Biochemist: The target is a bacterial DUF1330 domain-containing protein: MKAYWIALYKRIDSQENLKNYGAKVTGIIKSYGGKPLVRGGKFETLEGETYPRTVIWEFPNYEQAMKCHDSKEYQDGWAIARDTTERNLQIVEGFSTE

The starting binder is a nanobody, numbered sequentially along its chain: QVQLQESGGGLVQAGGSLRLSCAVSGSSFSASDMDWYRQAPGKQRELVASLGEGDVTHYADSVKGRFTITRDNAKNTVYLQMNSLKPEDTAVYYCHAEYDYSGSGRPGGEYWGQGTQVTVSS

Computed backbone of the complex, before any changes:
């Protein structure tokens, strides 16, 4: 079953740190089979709290998404933006596609 | 419309070298990421090399130290230099580009080339 890495950014204090984080980790995420579905696309908040940036990655399965997140290389990349960024990050399993 | 065209594949002896090229047309070359993937018979497509903003690179462990991804912005072209080739490198190699959503003018999304065959004989 596919899994979805869903990041809802609440606060971004440094656009430069977020850019450098993204540049560092995008290849890492892809090496775990990540495929970008949403990278800060046009949005409208219709109910609830507003998130200025949404990022969604699709992974081949839940285990690969978790391995990516827990890897040293990913966490070293996240450290670039961690102290200047507040986000919700959730990995969630999708339905079977067969 | 963005189009990617690979070239430079072919047959090479083990230990040899090839340079793949990927020409980008239909938009500016300022993609967020330019990548090379490969797919061997009976296997899933895998990332080989990635070149992101600021020329940040990432390589699959199986090719580190042997392959180098570079780009020439003036020519809208990305290269994959492949050295010390092994039979295990035999695959169809695909160029891949991603454009982040810009809000106007530039389409977001991903684009794939048609692929180029690389065959490494022992």
């Amino acid at each position: 079953m596919k899994a979805y890495w869903i990041a809802l950014y609440k606060r971004i204090d440094s656009q430069e740190n977020l850019k450098n984080y993204g540049a560092k980790v995008t290849g890492i995420i892809k090496s775990y089979g990540g495929k970008p579905l949403v990278r800060g696309g046009k949005f409208e908040t219709l109910e609830g709290e507003t998130y200025p940036r949404t990022v969604i990655w699709e992974f081949p399965n839940y285990e690969q998404a978790m391995k990516c997140h827990d890897s040293k290389e990913y966490q070293d990349g996240w450290a670039i933006a961690r102290d200047t960024t507040e986000r919700n990050l959730q990995i969630v399993e999708g339905f079977s596609t067969e | 419309q963005v189009q990617l065209q690979e070239s430079g594949g072919g047959l090479v002896q083990a230990g040899g070298s090839l340079r793949l090229s990927c020409a980008v047309s239909g938009s500016s070359f300022s993609a967020s990421d330019m990548d090379w993937y490969r797919q061997a018979p009976g296997k899933q497509r895998e990332l080989v090399a990635s070149l992101g903003e600021g020329d940040v690179t990432h390589y699959a462990d199986s090719v580190k130290g042997r392959f180098t991804i570079t780009r020439d912005n003036a020519k809208n072209t990305v290269y994959l230099q492949m050295n010390s080739l092994k039979p295990e490198d035999t695959a169809v190699y695909y160029c891949h580009a991603e454009y982040d959503y810009s809000g106007s003018g530039r389409p977001g999304g991903e684009y794939w080339g048609q692929g180029t065959q690389v065959t490494v004989s022992s």

Where do they meet?

Structural biologist: Every structure and binding outcome here is a computed prediction, with no assay behind it. The nanobody covers a helical stretch of the target, from Lys19 to Ser31, and the neighbouring strand residues Pro36 and Arg39. The site is rich in lysine and arginine, which the binder meets with acidic side chains. Each trial is compared with the reference, the best design so far.

Biochemist: Is H58D predicted to retain less affinity than the starting design?

Structural biologist: Yes, much less. The binder's His58, in CDR2, lies against the target's Gly27, Ile28 and Ser31. The variant has no reliable pose, but a short, charged aspartate probably covers that uncharged patch poorly.

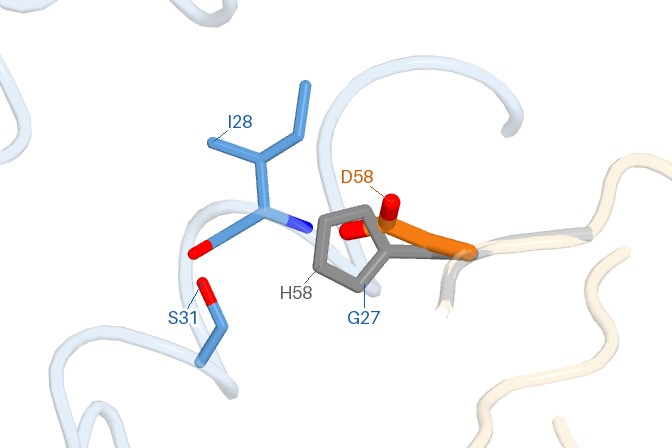
H58D is shown with the old side chain in gray, the new one in orange and the target's Gly27, Ile28 and Ser31 in blue. These views use one predicted model apiece and draw its polar contacts as dashes; the description keeps to bonds found in a majority of the models.

Biochemist: Would D35T tighten or loosen the modelled grip?

Structural biologist: Loosen it. Asp35, in the binder's CDR1, rests against the target's Lys30 and forms a salt bridge with it. Neutral threonine cannot supply that charge, which may be why no convincing pose emerges.

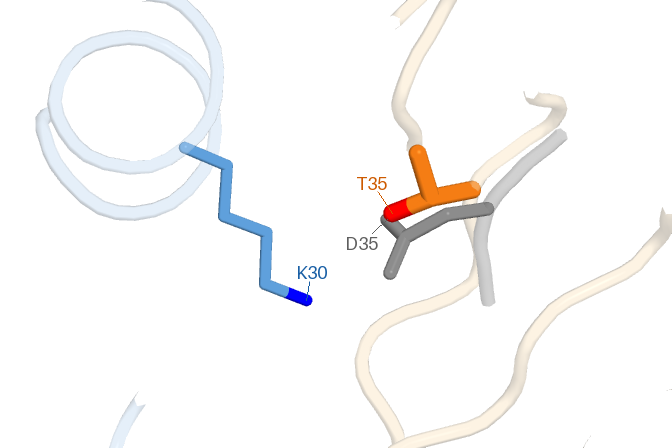
D35T is shown beside the target's Lys30.

Biochemist: Where does H58Q/D100A stand in predicted binding?

Structural biologist: Far behind the reference. It removes the His58 ring along with the binder's Asp100, in CDR3, which touches the target's Arg39 and pairs with its Arg53. The pose is uncertain, and either loss could be responsible.

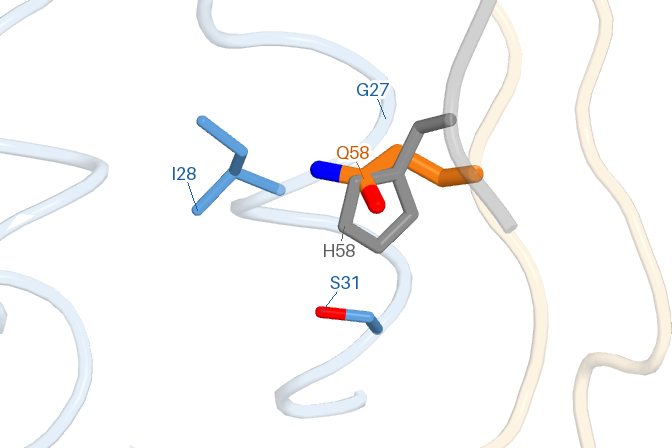
H58Q is shown with the target's Gly27, Ile28 and Ser31.

Biochemist: Is the computed effect of V56L/D100Q on affinity positive, negative or null?

Structural biologist: Strongly negative, with no dependable pose. The binder's Val56, in CDR2, sits on the target's Ala23. Leucine might crowd that spot, while glutamine gives up the salt bridge to Arg53. I can't separate the effects.

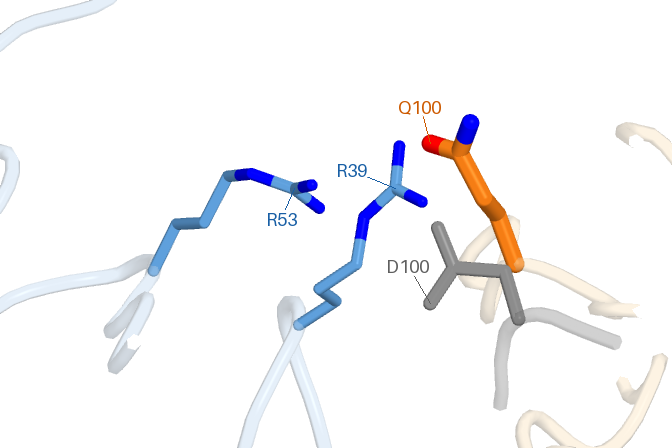
D100Q is shown with the target's Arg39 and Arg53.

Biochemist: Does H58F lose predicted affinity?

Structural biologist: Yes, though less than H58D does. The pose is again unsettled. Phenylalanine keeps a flat ring to offer the target's Gly27 and Ile28 but lacks histidine's nitrogens, so both shape and polarity may matter beside Ser31.

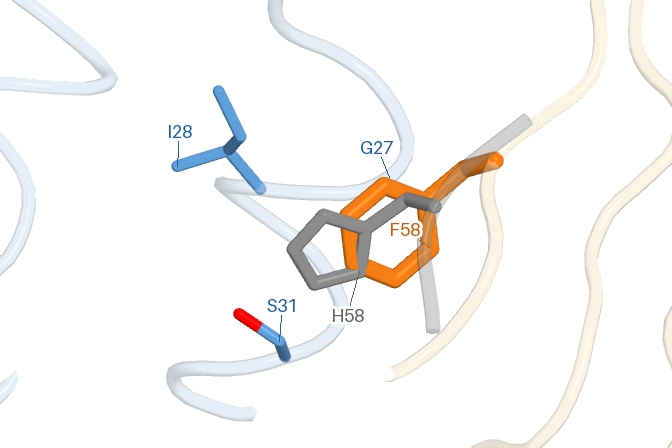
H58F is shown with the target's Gly27, Ile28 and Ser31.

Biochemist: Should we expect D33E/D100Y to tighten the grip or loosen it?

Structural biologist: Loosen it greatly. The binder's Asp33, in CDR1, pairs with the target's Arg39. Glutamate preserves that charge, whereas tyrosine replaces the acid facing Arg53 with a bulky ring. That seems the harsher change, but the variant cannot be placed reliably and neither mutation is isolated here.

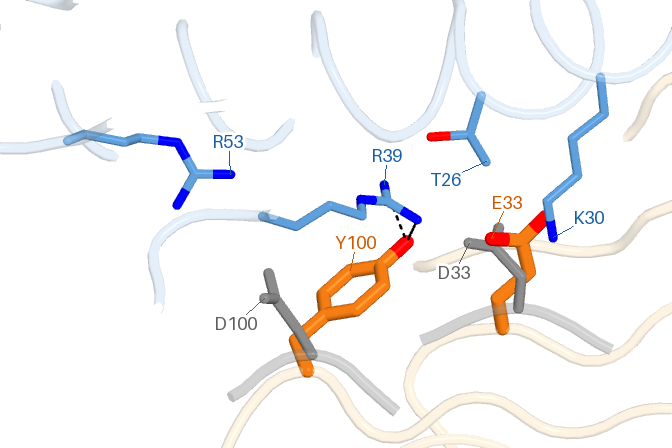
D33E/D100Y is shown with the target's Thr26, Lys30, Arg39 and Arg53.

Biochemist: How does E53I/E98P compare in modelled binding?

Structural biologist: It falls far behind, with no trustworthy pose. The binder's Glu53, in CDR2, pairs with the target's Lys19. Its Glu98, in CDR3, bridges Lys30 and Arg39 and touches Pro36. Both charges go, and proline may also distort the base of the loop.

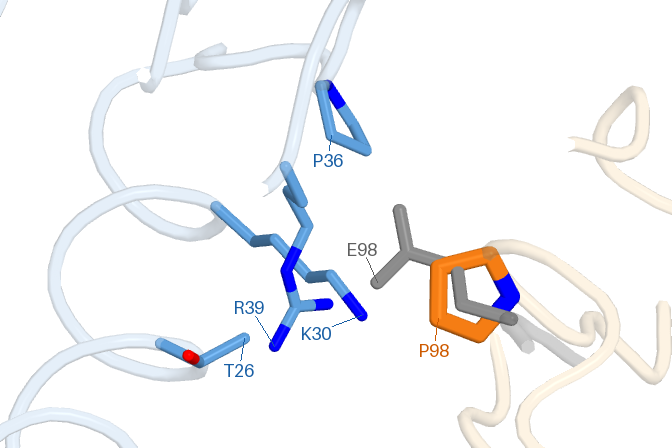
E98P, laid onto the earlier design's pose, is shown with the target's Thr26, Lys30, Pro36 and Arg39.

Biochemist: What effect is D35K predicted to have on affinity?

Structural biologist: A large negative one. No clear pose emerges, but the binder now carries a positive charge where Asp35 paired with the target's Lys30. Repulsion would explain why this costs more than neutral threonine.

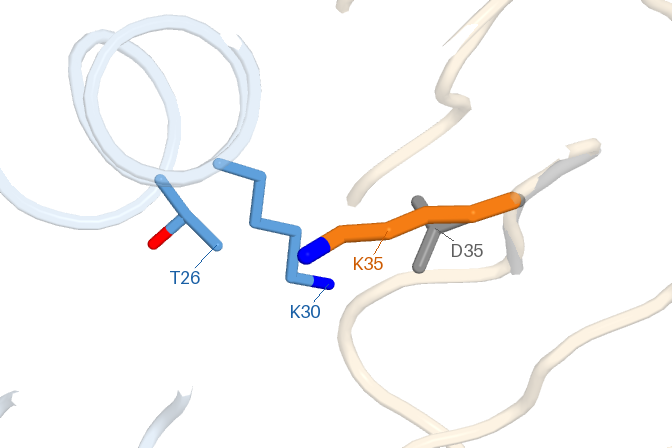
D35K, laid onto the earlier design's pose, is shown with the target's Thr26 and Lys30.

Biochemist: Does E53Q/H58M retain less computed affinity?

Structural biologist: Yes, far less. Glutamine neutralizes the partner of the target's Lys19, and flexible methionine replaces the ring over Gly27 and Ile28. The pose is doubtful and the causes are entangled, though the loss fits the other His58 replacements.

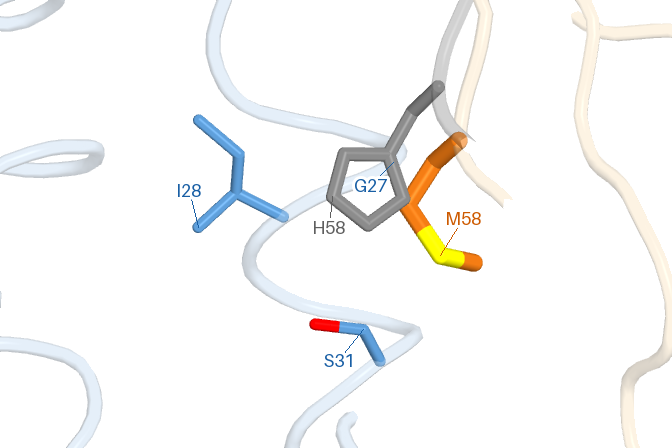
H58M is shown with the target's Gly27, Ile28 and Ser31.

Biochemist: Would D35N/D100N strengthen or weaken the predicted hold?

Structural biologist: Weaken it, and leave the pose uncertain. Asparagine nearly matches aspartate's shape but cannot form salt bridges with the target's Lys30 or Arg53. That suggests charge matters at one or both positions.

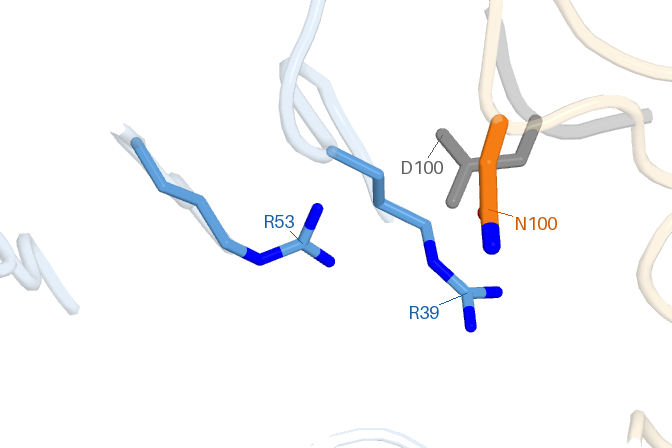
D100N is shown with the target's Arg39 and Arg53.

Biochemist: Where do the predictions place S50H/E98Y?

Structural biologist: Far ahead, so it becomes the reference. The binder's Ser50, in CDR2, only grazes the target's Gly27, whereas histidine lies against Thr26, Gly27 and Lys30, apparently filling a gap. Tyr98 gives up the glutamate's salt bridges but rests on Pro36 and Arg39, and aromatic rings often sit well against arginine. The gain comes even though the binder's Asp100 stops packing on Arg39 and its Tyr101 leaves Gly41. This trial alone cannot divide the credit.

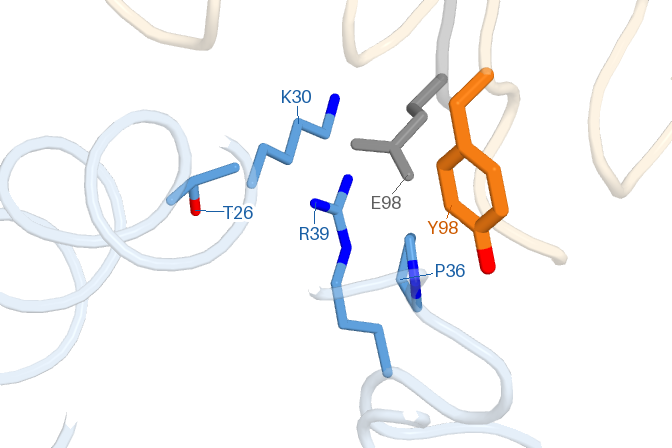
E98Y is shown with the target's Thr26, Lys30, Pro36 and Arg39.

Biochemist: Is the modelled effect of G54L/G103K positive, negative or null?

Structural biologist: Positive, and both mutations carry forward. The binder's Gly54, in CDR2, has no stable contact, but leucine reaches the target's Lys19, Asn20 and Ala23, while neighbouring Glu53 stops packing on Lys19. Position 103, in CDR3, makes no lasting contact before or after. Leucine's added nonpolar surface is the likelier cause, although lysine could help by complementing charge elsewhere or shaping the loop.

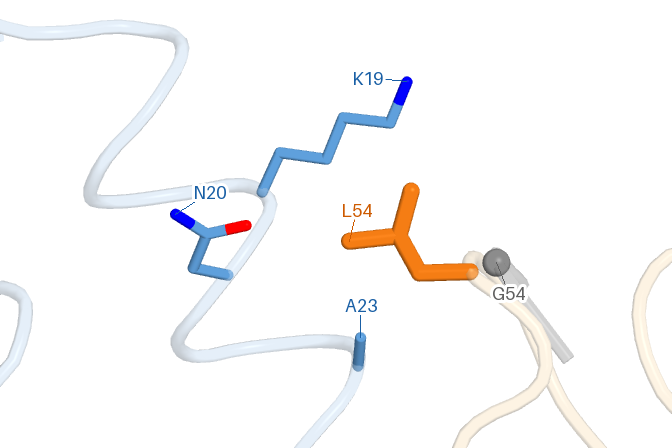
G54L is shown with the target's Lys19, Asn20 and Ala23.

Biochemist: Does the reversion H50S retain less predicted affinity?

Structural biologist: Yes, much less. The binder's His50 covers the target's Thr26 and Gly27, while serine merely brushes Gly27 and Lys30. This isolates the histidine as a major contributor, probably because glycine leaves room on the helix for a ring to settle.

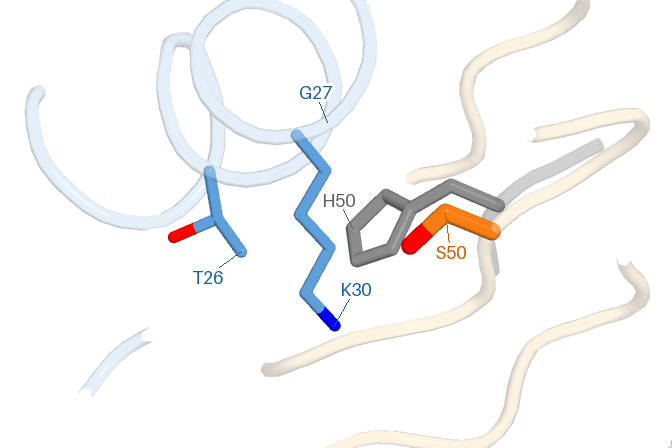
H50S is shown with the target's Thr26, Gly27 and Lys30.

Biochemist: Would H50Y tighten or loosen the computed grip?

Structural biologist: Loosen it greatly. Tyrosine lies on the target's Thr26 and Gly27 just as histidine does, so the contacts don't explain the drop. Histidine's smaller ring or its hydrogen-bonding nitrogens may suit the space better.

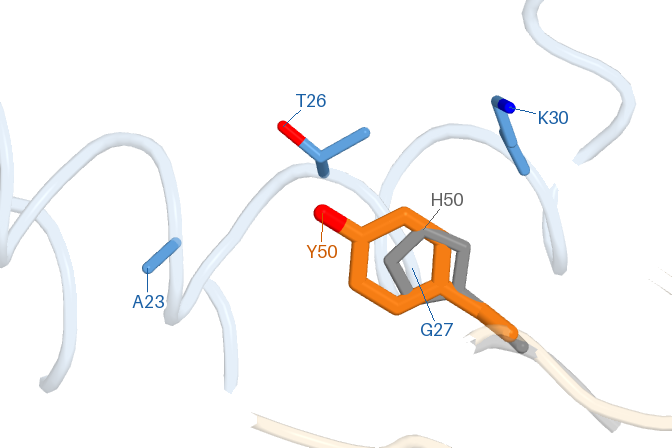
H50Y is shown with the target's Ala23, Thr26, Gly27 and Lys30.

Biochemist: Where does D33E alone stand in predicted binding?

Structural biologist: Ahead, and it becomes the reference. By now the binder's Asp33 pairs with the target's Lys30 as well as Arg39, and glutamate keeps those partners. Meanwhile Tyr98 slips off the target's Pro36, and Glu110, in the binder's CDR3, loses its salt bridge to Lys35. The contacts show no obvious gain, though extra reach might improve the pairing geometry. The result casts suspicion on D100Y in the earlier pair, but that was a different background.

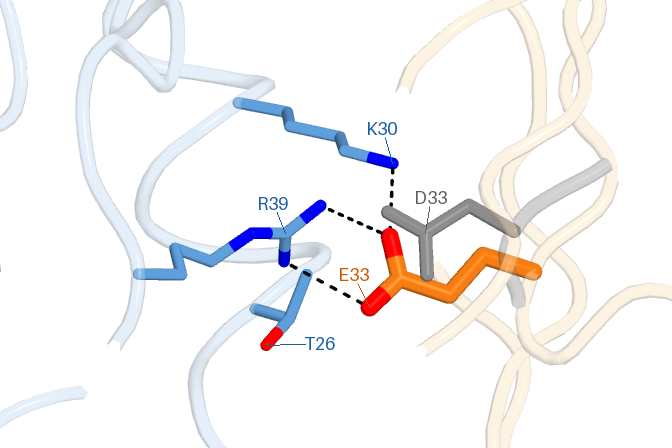
D33E is shown with the target's Thr26, Lys30 and Arg39.

Biochemist: And the expected effect of A31P/Y99F on affinity?

Structural biologist: Essentially null, so the reference stays. The binder's positions 31, in CDR1, and 99, in CDR3, make no persistent target contact with either set of side chains, which probably explains the tolerance.

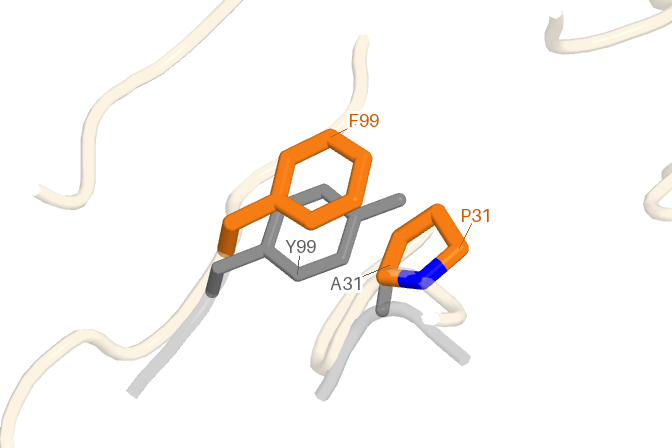
A31P/Y99F is shown with no target residue close enough to draw.

Biochemist: Is H50S/V56Y predicted to hold less affinity?

Structural biologist: Yes, far less. Serine gives up His50's packing on the target's Thr26, Gly27 and Lys30, and its hydrogen bond to Lys30. Tyr56 extends from Ala23 to Lys24, and the binder's His58 gains contact with Ser31, but these don't compensate. Since H50S is so costly alone, I can't judge the tyrosine itself.

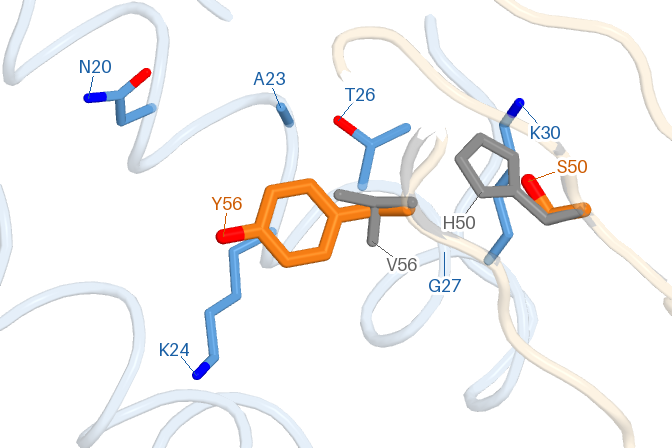
H50S/V56Y is shown with the target's Asn20, Ala23, Lys24, Thr26, Gly27 and Lys30.

Biochemist: Would L54V/E110N tighten or loosen the modelled hold?

Structural biologist: Loosen it. The binder's Leu54 rests on the target's Ala23, which the shorter valine doesn't reach, and Val56 loses its contact there too. Glu110 only skims Pro36, and asparagine makes no regular contact. I suspect the lost packing, though removing an acid near this basic surface could contribute.

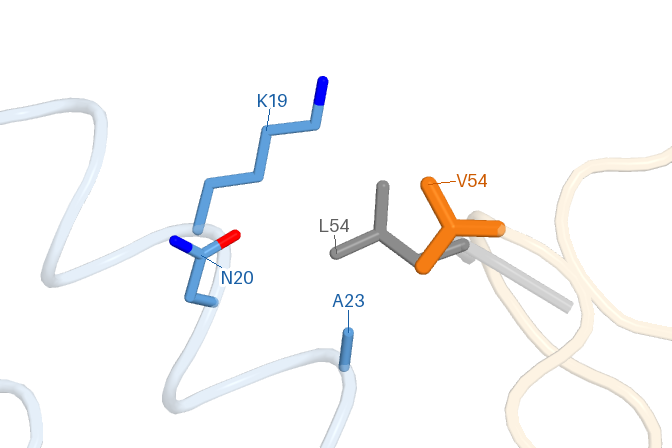
L54V is shown with the target's Lys19, Asn20 and Ala23.

Biochemist: Where does S28T/S30I stand in computed binding?

Structural biologist: About level with the reference, which stays. Both of these binder positions lie in CDR1 without consistent target contact, before or after, so the larger side chains seem to have nothing to engage.

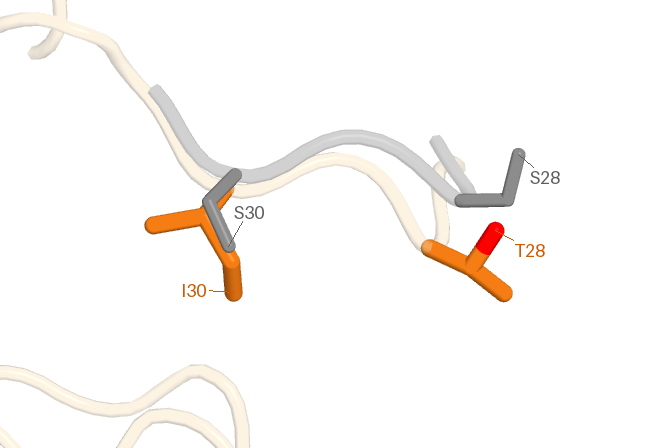
S28T/S30I is shown with no target residue near enough to draw.

Biochemist: Which design is best overall?

Structural biologist: The one carrying D33E/S50H/G54L/E98Y/G103K, with a confidently modelled interface and far better predicted binding than the start: QVQLQESGGGLVQAGGSLRLSCAVSGSSFSASEMDWYRQAPGKQRELVAHLGELDVTHYADSVKGRFTITRDNAKNTVYLQMNSLKPEDTAVYYCHAYYDYSKSGRPGGEYWGQGTQVTVSS

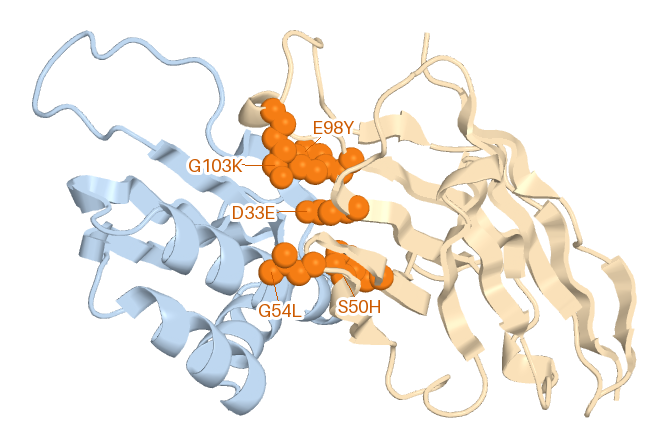
The whole final complex is shown with the target in pale blue, the binder in pale orange and the side chains that differ from the start as orange spheres.

Biochemist: So what does this target want from a binder?

Structural biologist: The predictions favor acids facing its Lys30 and Arg39, with close packing along the adjacent helix. The binder's Asp35 pairs with Lys30, and Glu33 pairs with both. His50 covers Thr26 and Gly27 and hydrogen-bonds to Lys30, while His58 covers Gly27 and Ile28 and hydrogen-bonds to Ser31. Nonpolar Leu54 and Val56 meet Ala23, framework Leu47 lies on Lys30 and Ser31, and Tyr98 rests on Arg39. The individual value of those nonpolar and aromatic residues is less certain, since none is changed alone.

The predictions disfavor neutralizing or reversing the charge of the binder's Asp35 and replacing either histidine, even with another aromatic ring. Shortening Leu54 and removing Asp100 also look risky, though the evidence comes only from paired mutations. Changes at binder positions that don't engage the target, such as 28, 30, 31 and 99, appear to offer little.